Engineer: The target is an IstB-like ATP-binding domain-containing protein from Bacillota, and the design is a 69-residue minibinder.

Target: MIKVNGFTTDEEKHYDCPICKDLEYIIEGNRARDCKCREAKNYQRILVRSGISKAFQQKSFSNFSLKGKSKVLIAAKEMAENYVKNFHDIKKNKHHSVAFLGQVGSGKTHLSIAIANDLMKENVGVLYMQYREAMTGLKQNIMDEAYYQNEIAKYKTATVLLIDDLYKGKISPTDHNIMFEIINYRYLKGAPVIISSEYRVEELLAFDEAIGSRMIEMCRGRIIEFEGIDLNHRLAL

Starting binder: QSLSPEKYNILMDMIGDVMENGKINLEKYDLKSIDFTHDDLLIMKRYFDDAGYSDQFPDFLKYYLAVHQ

Where do they meet?

Analyst: Along the target's loops and strands around Leu23, Tyr25 and Ile27, and its helices carrying Arg38, Arg45, Arg49, Thr157 and Tyr185. All structures and binding effects here are computed, not measured.

Engineer: Is it true that the binder swap Leu42Phe would leave predicted binding unaffected?

Analyst: No, it would drop sharply. Leu42, in the binder's second helix, rests against target Asp22 and Leu23. The phenylalanine variant cannot be placed reliably, so crowding by the larger ring is only a guess. The start remains our reference, the best design so far.

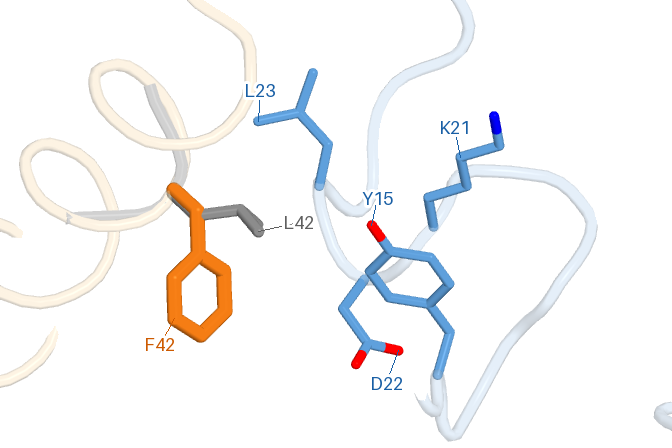
Leu42Phe laid onto the reference pose, with the old side chain gray, the new one orange, and target Asp22, Leu23 and neighbours blue. Throughout, dashed lines are the polar contacts of just the one model drawn; the text goes by what most predictions agree on, which may be fewer bonds.

Engineer: Would Asp39Gln strengthen the modelled grip?

Analyst: No, it weakens it. Binder Asp39, in the second helix, forms a salt bridge with target Lys13, which neutral glutamine only grazes. That difference alone may not explain the drop.

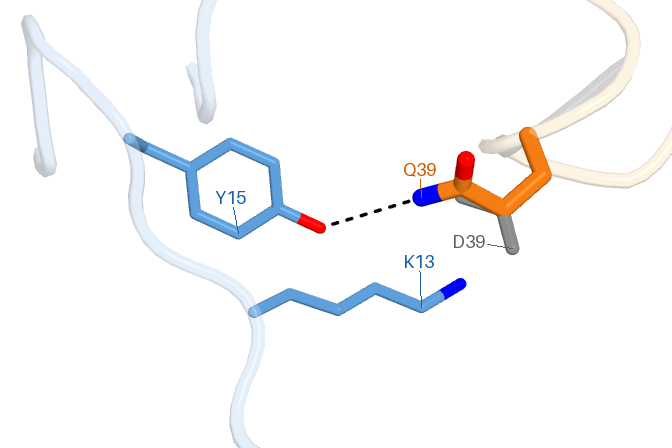
Asp39Gln near target Lys13 and Tyr15, with the old binder laid onto the new pose.

Engineer: Does Pro58Gly leave predicted binding intact?

Analyst: Yes, and it improves it. Proline in the binder's third helix leans on target Tyr25, while glycine hardly reaches it. Binder Asp55 gains a salt bridge with target Arg38, and binder Leu61 meets target Leu23. Removing the rigid ring may let the helix settle better. This becomes the reference.

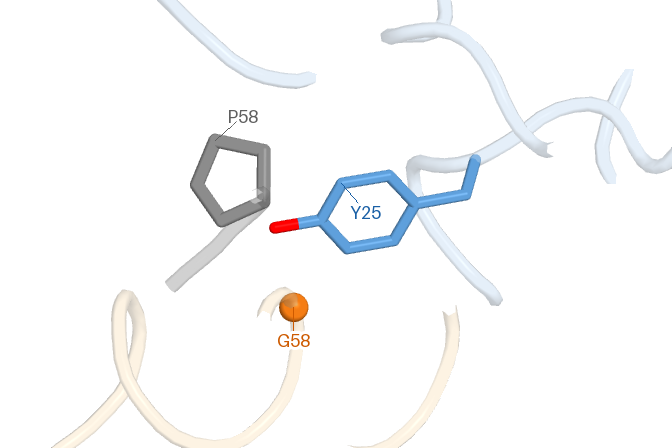
Pro58Gly beside target Tyr25.

Engineer: Would Leu65Glu leave binding unaffected?

Analyst: No, binding is predicted to drop. This third-helix leucine lies across target Ile27, Asn30, Arg31 and Ala32, and glutamate keeps only Ile27. A charged tip probably suits that patch less than a nonpolar one.

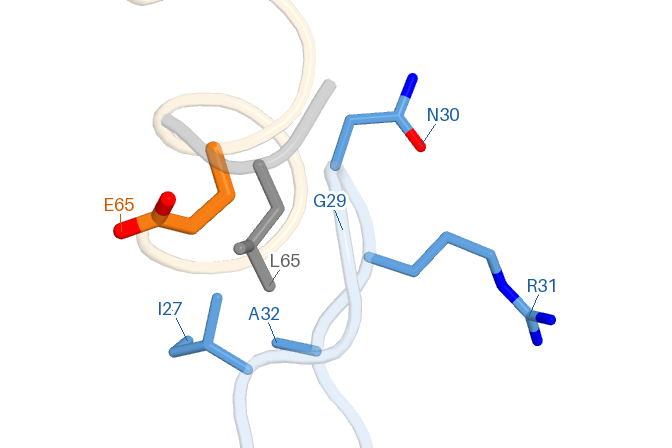
Leu65Glu with target Ile27, Asn30, Arg31 and Ala32.

Engineer: Would Lys45Gln tighten the binder's hold?

Analyst: No, it loosens the predicted hold. Binder Lys45, in the second helix, lies against target Leu23 and pairs with target Glu24. Glutamine stays on Leu23 and hydrogen-bonds to its backbone, but loses the salt bridge. The positive charge seems worth having, even near target Arg45.

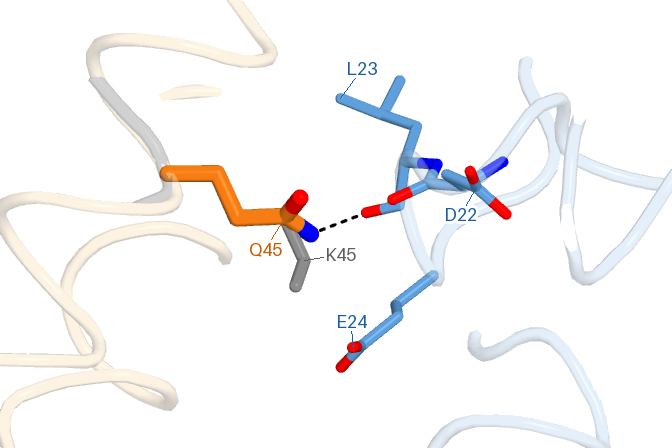
Lys45Gln near target Leu23 and Glu24, with the old binder laid onto the new pose.

Engineer: Does Leu42Ala leave binding intact?

Analyst: No, it severely impairs modelled binding. Alanine loses target Asp22 and scarcely reaches Leu23. Binder His38 also loses its hydrogen bond to target Lys21, and binder Leu61 comes off Leu23. Leucine's size and shape appear to seat the surrounding interface.

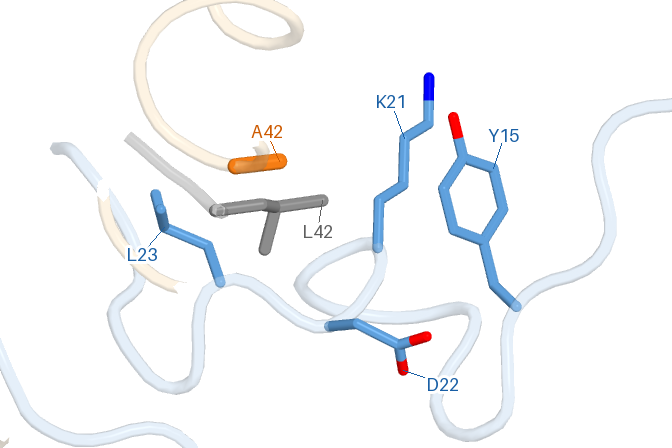
Leu42Ala with target Lys21, Asp22 and Leu23.

Engineer: Is it true that Leu65Arg would make no difference?

Analyst: No, computed binding would fall. Arginine keeps target Ile27 and Asn30 and adds a hydrogen bond to the Gly29 backbone, but gives up Arg31 and Ala32. With either charge faring worse, leucine's nonpolar fit is the likely advantage.

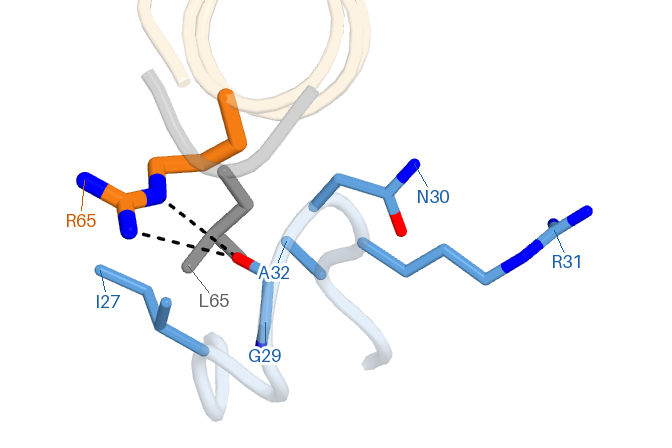
Leu65Arg with target Ile27 and Gly29 through Ala32.

Engineer: Would Leu41Val strengthen the grip?

Analyst: No, predicted binding stays roughly where it was. This second-helix leucine skims target Leu23, whereas valine settles against Leu23 and Phe7. Binder His38 gains contacts near the target's N-terminus, while binder Leu61 leaves target Ala32. The changes may offset each other, and the reference keeps leucine.

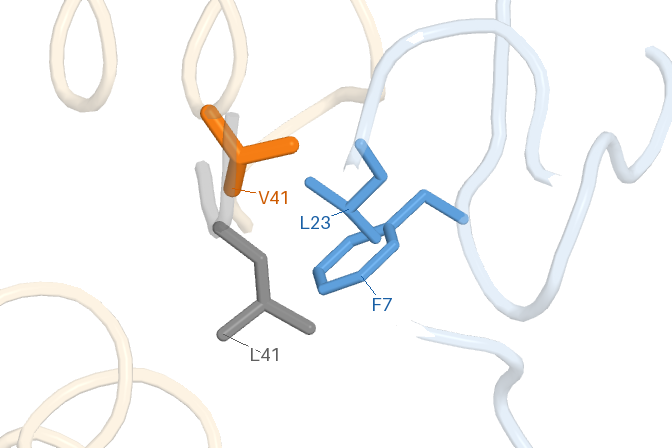
Leu41Val with target Phe7 and Leu23.

Engineer: Does Gln69Asn preserve binding?

Analyst: Yes, it is essentially untouched in the prediction. The binder's terminal glutamine touches target Asn30, and the shorter asparagine has no lasting contact. That touch seems to matter little, and the swap is not kept.

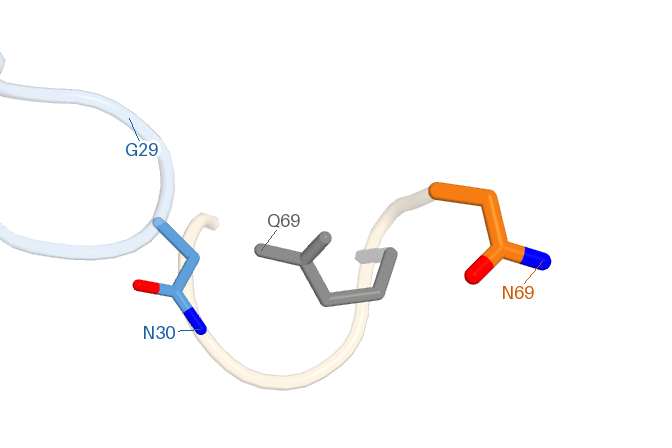
Gln69Asn near target Gly29 and Asn30.

Engineer: Would His38Gln leave predicted binding unaffected?

Analyst: Yes, essentially unaffected. Binder His38, in the second helix, sits against target Lys21 and Leu23 and hydrogen-bonds to the Lys21 backbone. Glutamine merely brushes target Cys20 and Leu23. The contacts don't explain this tolerance. Histidine stays.

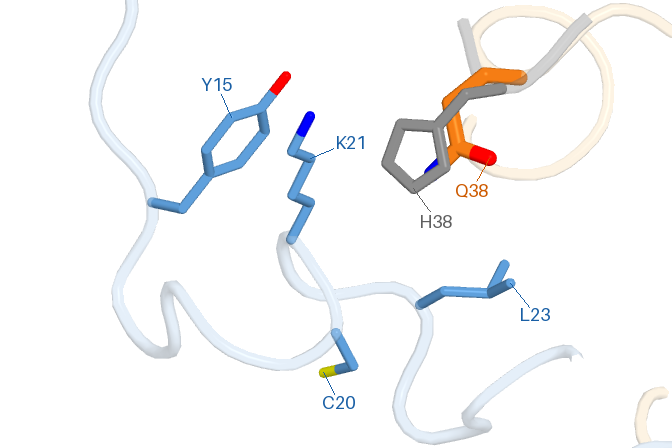
His38Gln with target Cys20, Lys21 and Leu23.

Engineer: Would Gly58Met strengthen how the binder grips the target?

Analyst: No, it greatly weakens the modelled grip. Methionine presses against target Tyr25 and Arg33, where glycine makes almost no contact. Since proline also trails glycine, this position probably benefits from leaving room.

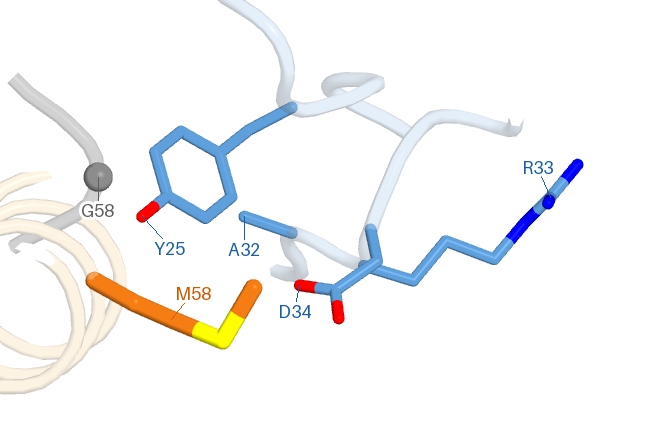
Gly58Met with target Tyr25 and Arg33.

Engineer: Does Asn21Asp leave binding intact?

Analyst: Yes, and predicted binding improves. Asparagine, in the binder's first helix, has no stable partner, while aspartate lightly touches target Tyr185 and Lys189. The pose shifts, adding hydrogen bonds from binder Gly22, Ala51 and Tyr53 to target Tyr185, Arg49 and Thr157, respectively, the first two involving backbone. Attraction toward Lys189 may encourage the shift. This variant is now the reference.

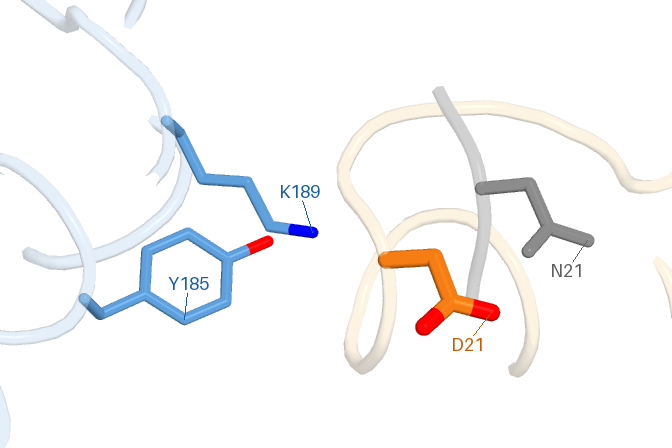
Asn21Asp near target Tyr185 and Lys189.

Engineer: Is it true that Ala51Tyr would leave binding unchanged?

Analyst: No, binding is expected to rise. At this second-helix position, both residues make a backbone hydrogen bond with target Arg49, so the contacts don't account for the gain. The reference takes on the tyrosine.

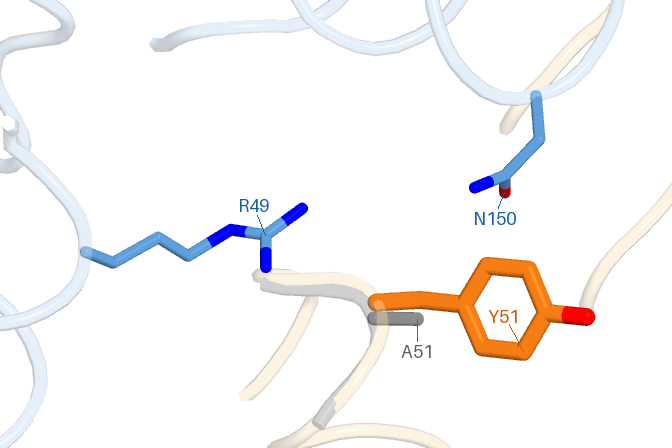
Ala51Tyr with target Arg49 and Asn150.

Engineer: Would Asp39Tyr give a firmer hold?

Analyst: No, computed binding stays about level. Tyrosine trades the salt bridge with target Lys13 for a glancing touch, much as glutamine does. The bridge therefore looks dispensable, and glutamine's cost remains unexplained. Aspartate stays.

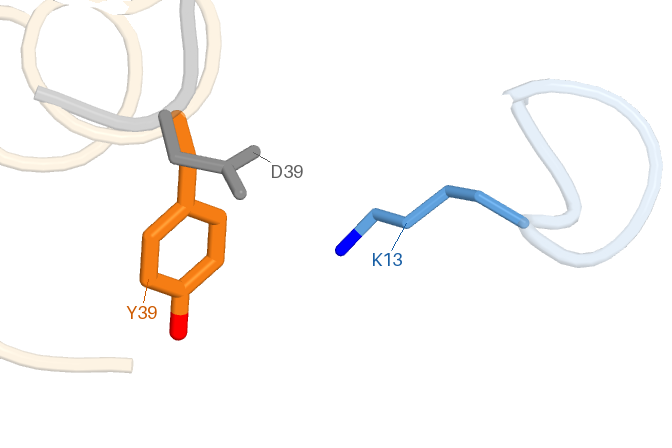
Asp39Tyr beside target Lys13.

Engineer: Does Asp55Trp leave binding intact?

Analyst: No, it impairs predicted binding. The third-helix aspartate pairs with target Arg38, while tryptophan finds no steady partner. Hydrogen bonds from binder Gly22 to target Tyr185 and binder Ser54 to target Arg45 also disappear. The small acidic side chain may help hold the wider pose.

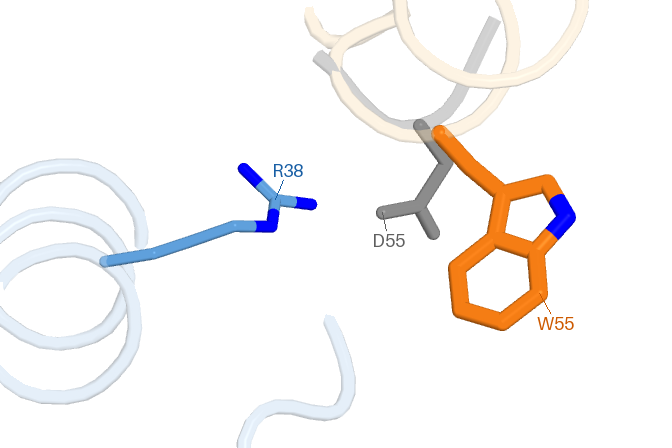
Asp55Trp beside target Arg38.

Engineer: Would binding be unaffected by Tyr53Thr?

Analyst: No, modelled binding would drop steeply. Tyr53, in a binder loop, both rests on target Thr157 and hydrogen-bonds to it. Threonine has a hydroxyl too, but makes no lasting contact, presumably lacking the reach. The backbone hydrogen bonds of binder Gly22 and Tyr51 to the target go as well.

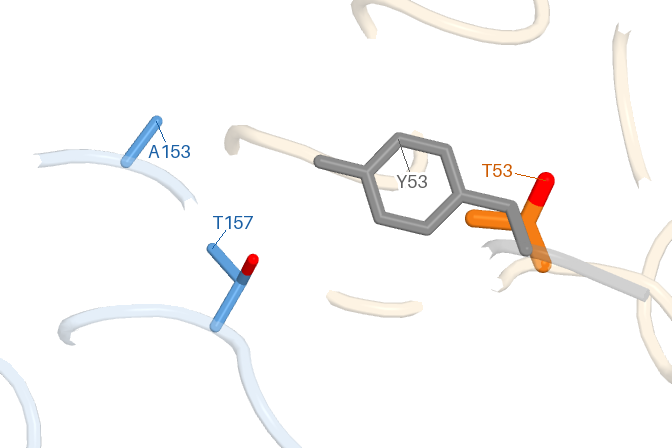
Tyr53Thr with target Ala153 and Thr157.

Engineer: Would His68Lys strengthen the grip?

Analyst: No, predicted binding stays roughly the same. Neither residue engages the target steadily from the binder's tail. A salt bridge appears between binder Asp21 and target Lys189 without clear benefit, so the reference stands.

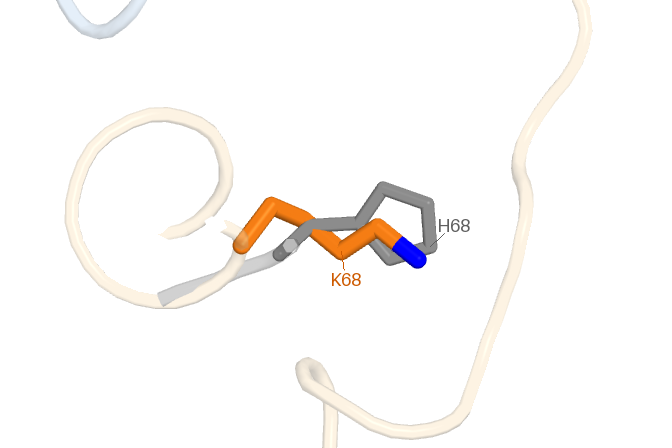
His68Lys, with no target residue close enough to draw.

Engineer: Does Ser54Asn preserve binding?

Analyst: No, it weakens computed binding. Serine, in the binder's third helix, hydrogen-bonds to target Arg45. Asparagine only skims that residue and target Tyr25, Arg38, Asn42 and Arg49. Binder Leu61 loses target Leu23, although binder Asp21 pairs with target Lys189. One well-placed bond seems better than scattered light touches.

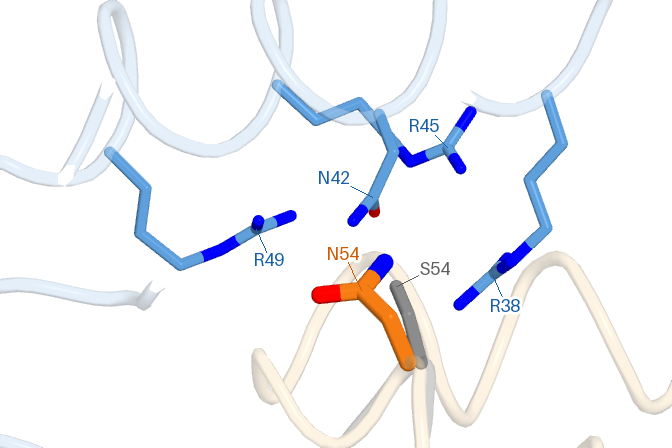
Ser54Asn with target Arg38, Asn42, Arg45 and Arg49.

Engineer: Which design comes out best?

Analyst: Asn21Asp+Ala51Tyr+Pro58Gly, predicted to bind far better than the start.

Its sequence: QSLSPEKYNILMDMIGDVMEDGKINLEKYDLKSIDFTHDDLLIMKRYFDDYGYSDQFGDFLKYYLAVHQ

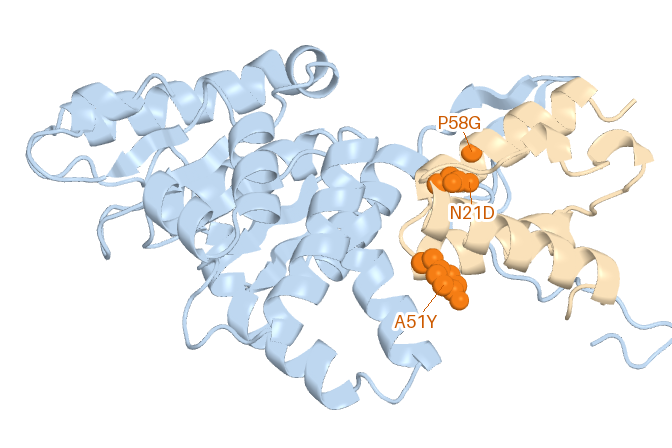
The final complex, with the target pale blue, the binder pale orange and Asn21Asp+Ala51Tyr+Pro58Gly as orange spheres.

Engineer: So what does this target want from a binder?

Analyst: The predictions favor leucine at binder position 42 against target Leu23, tyrosine at 53 reaching target Thr157, and glycine at 58 beside target Tyr25. Binder Phe57 and Leu61 also cover Leu23 and Tyr25, though no swap tests them, and binder Leu65 extends the nonpolar face to target Ile27.

Among polar contacts, they favor binder Lys45, Ser54 and Asp55 facing target Glu24, Arg45 and Arg38, respectively. They also prefer aspartate at 21, near target Lys189, and, for unclear reasons, tyrosine at 51. Binder positions 38, 41, 68 and 69 tolerate the swaps tried, while 39 accepts tyrosine but not glutamine. The predictions argue against a charge at 65 and, most strongly, against shrinking or enlarging 42, shortening 53 or adding bulk at 58.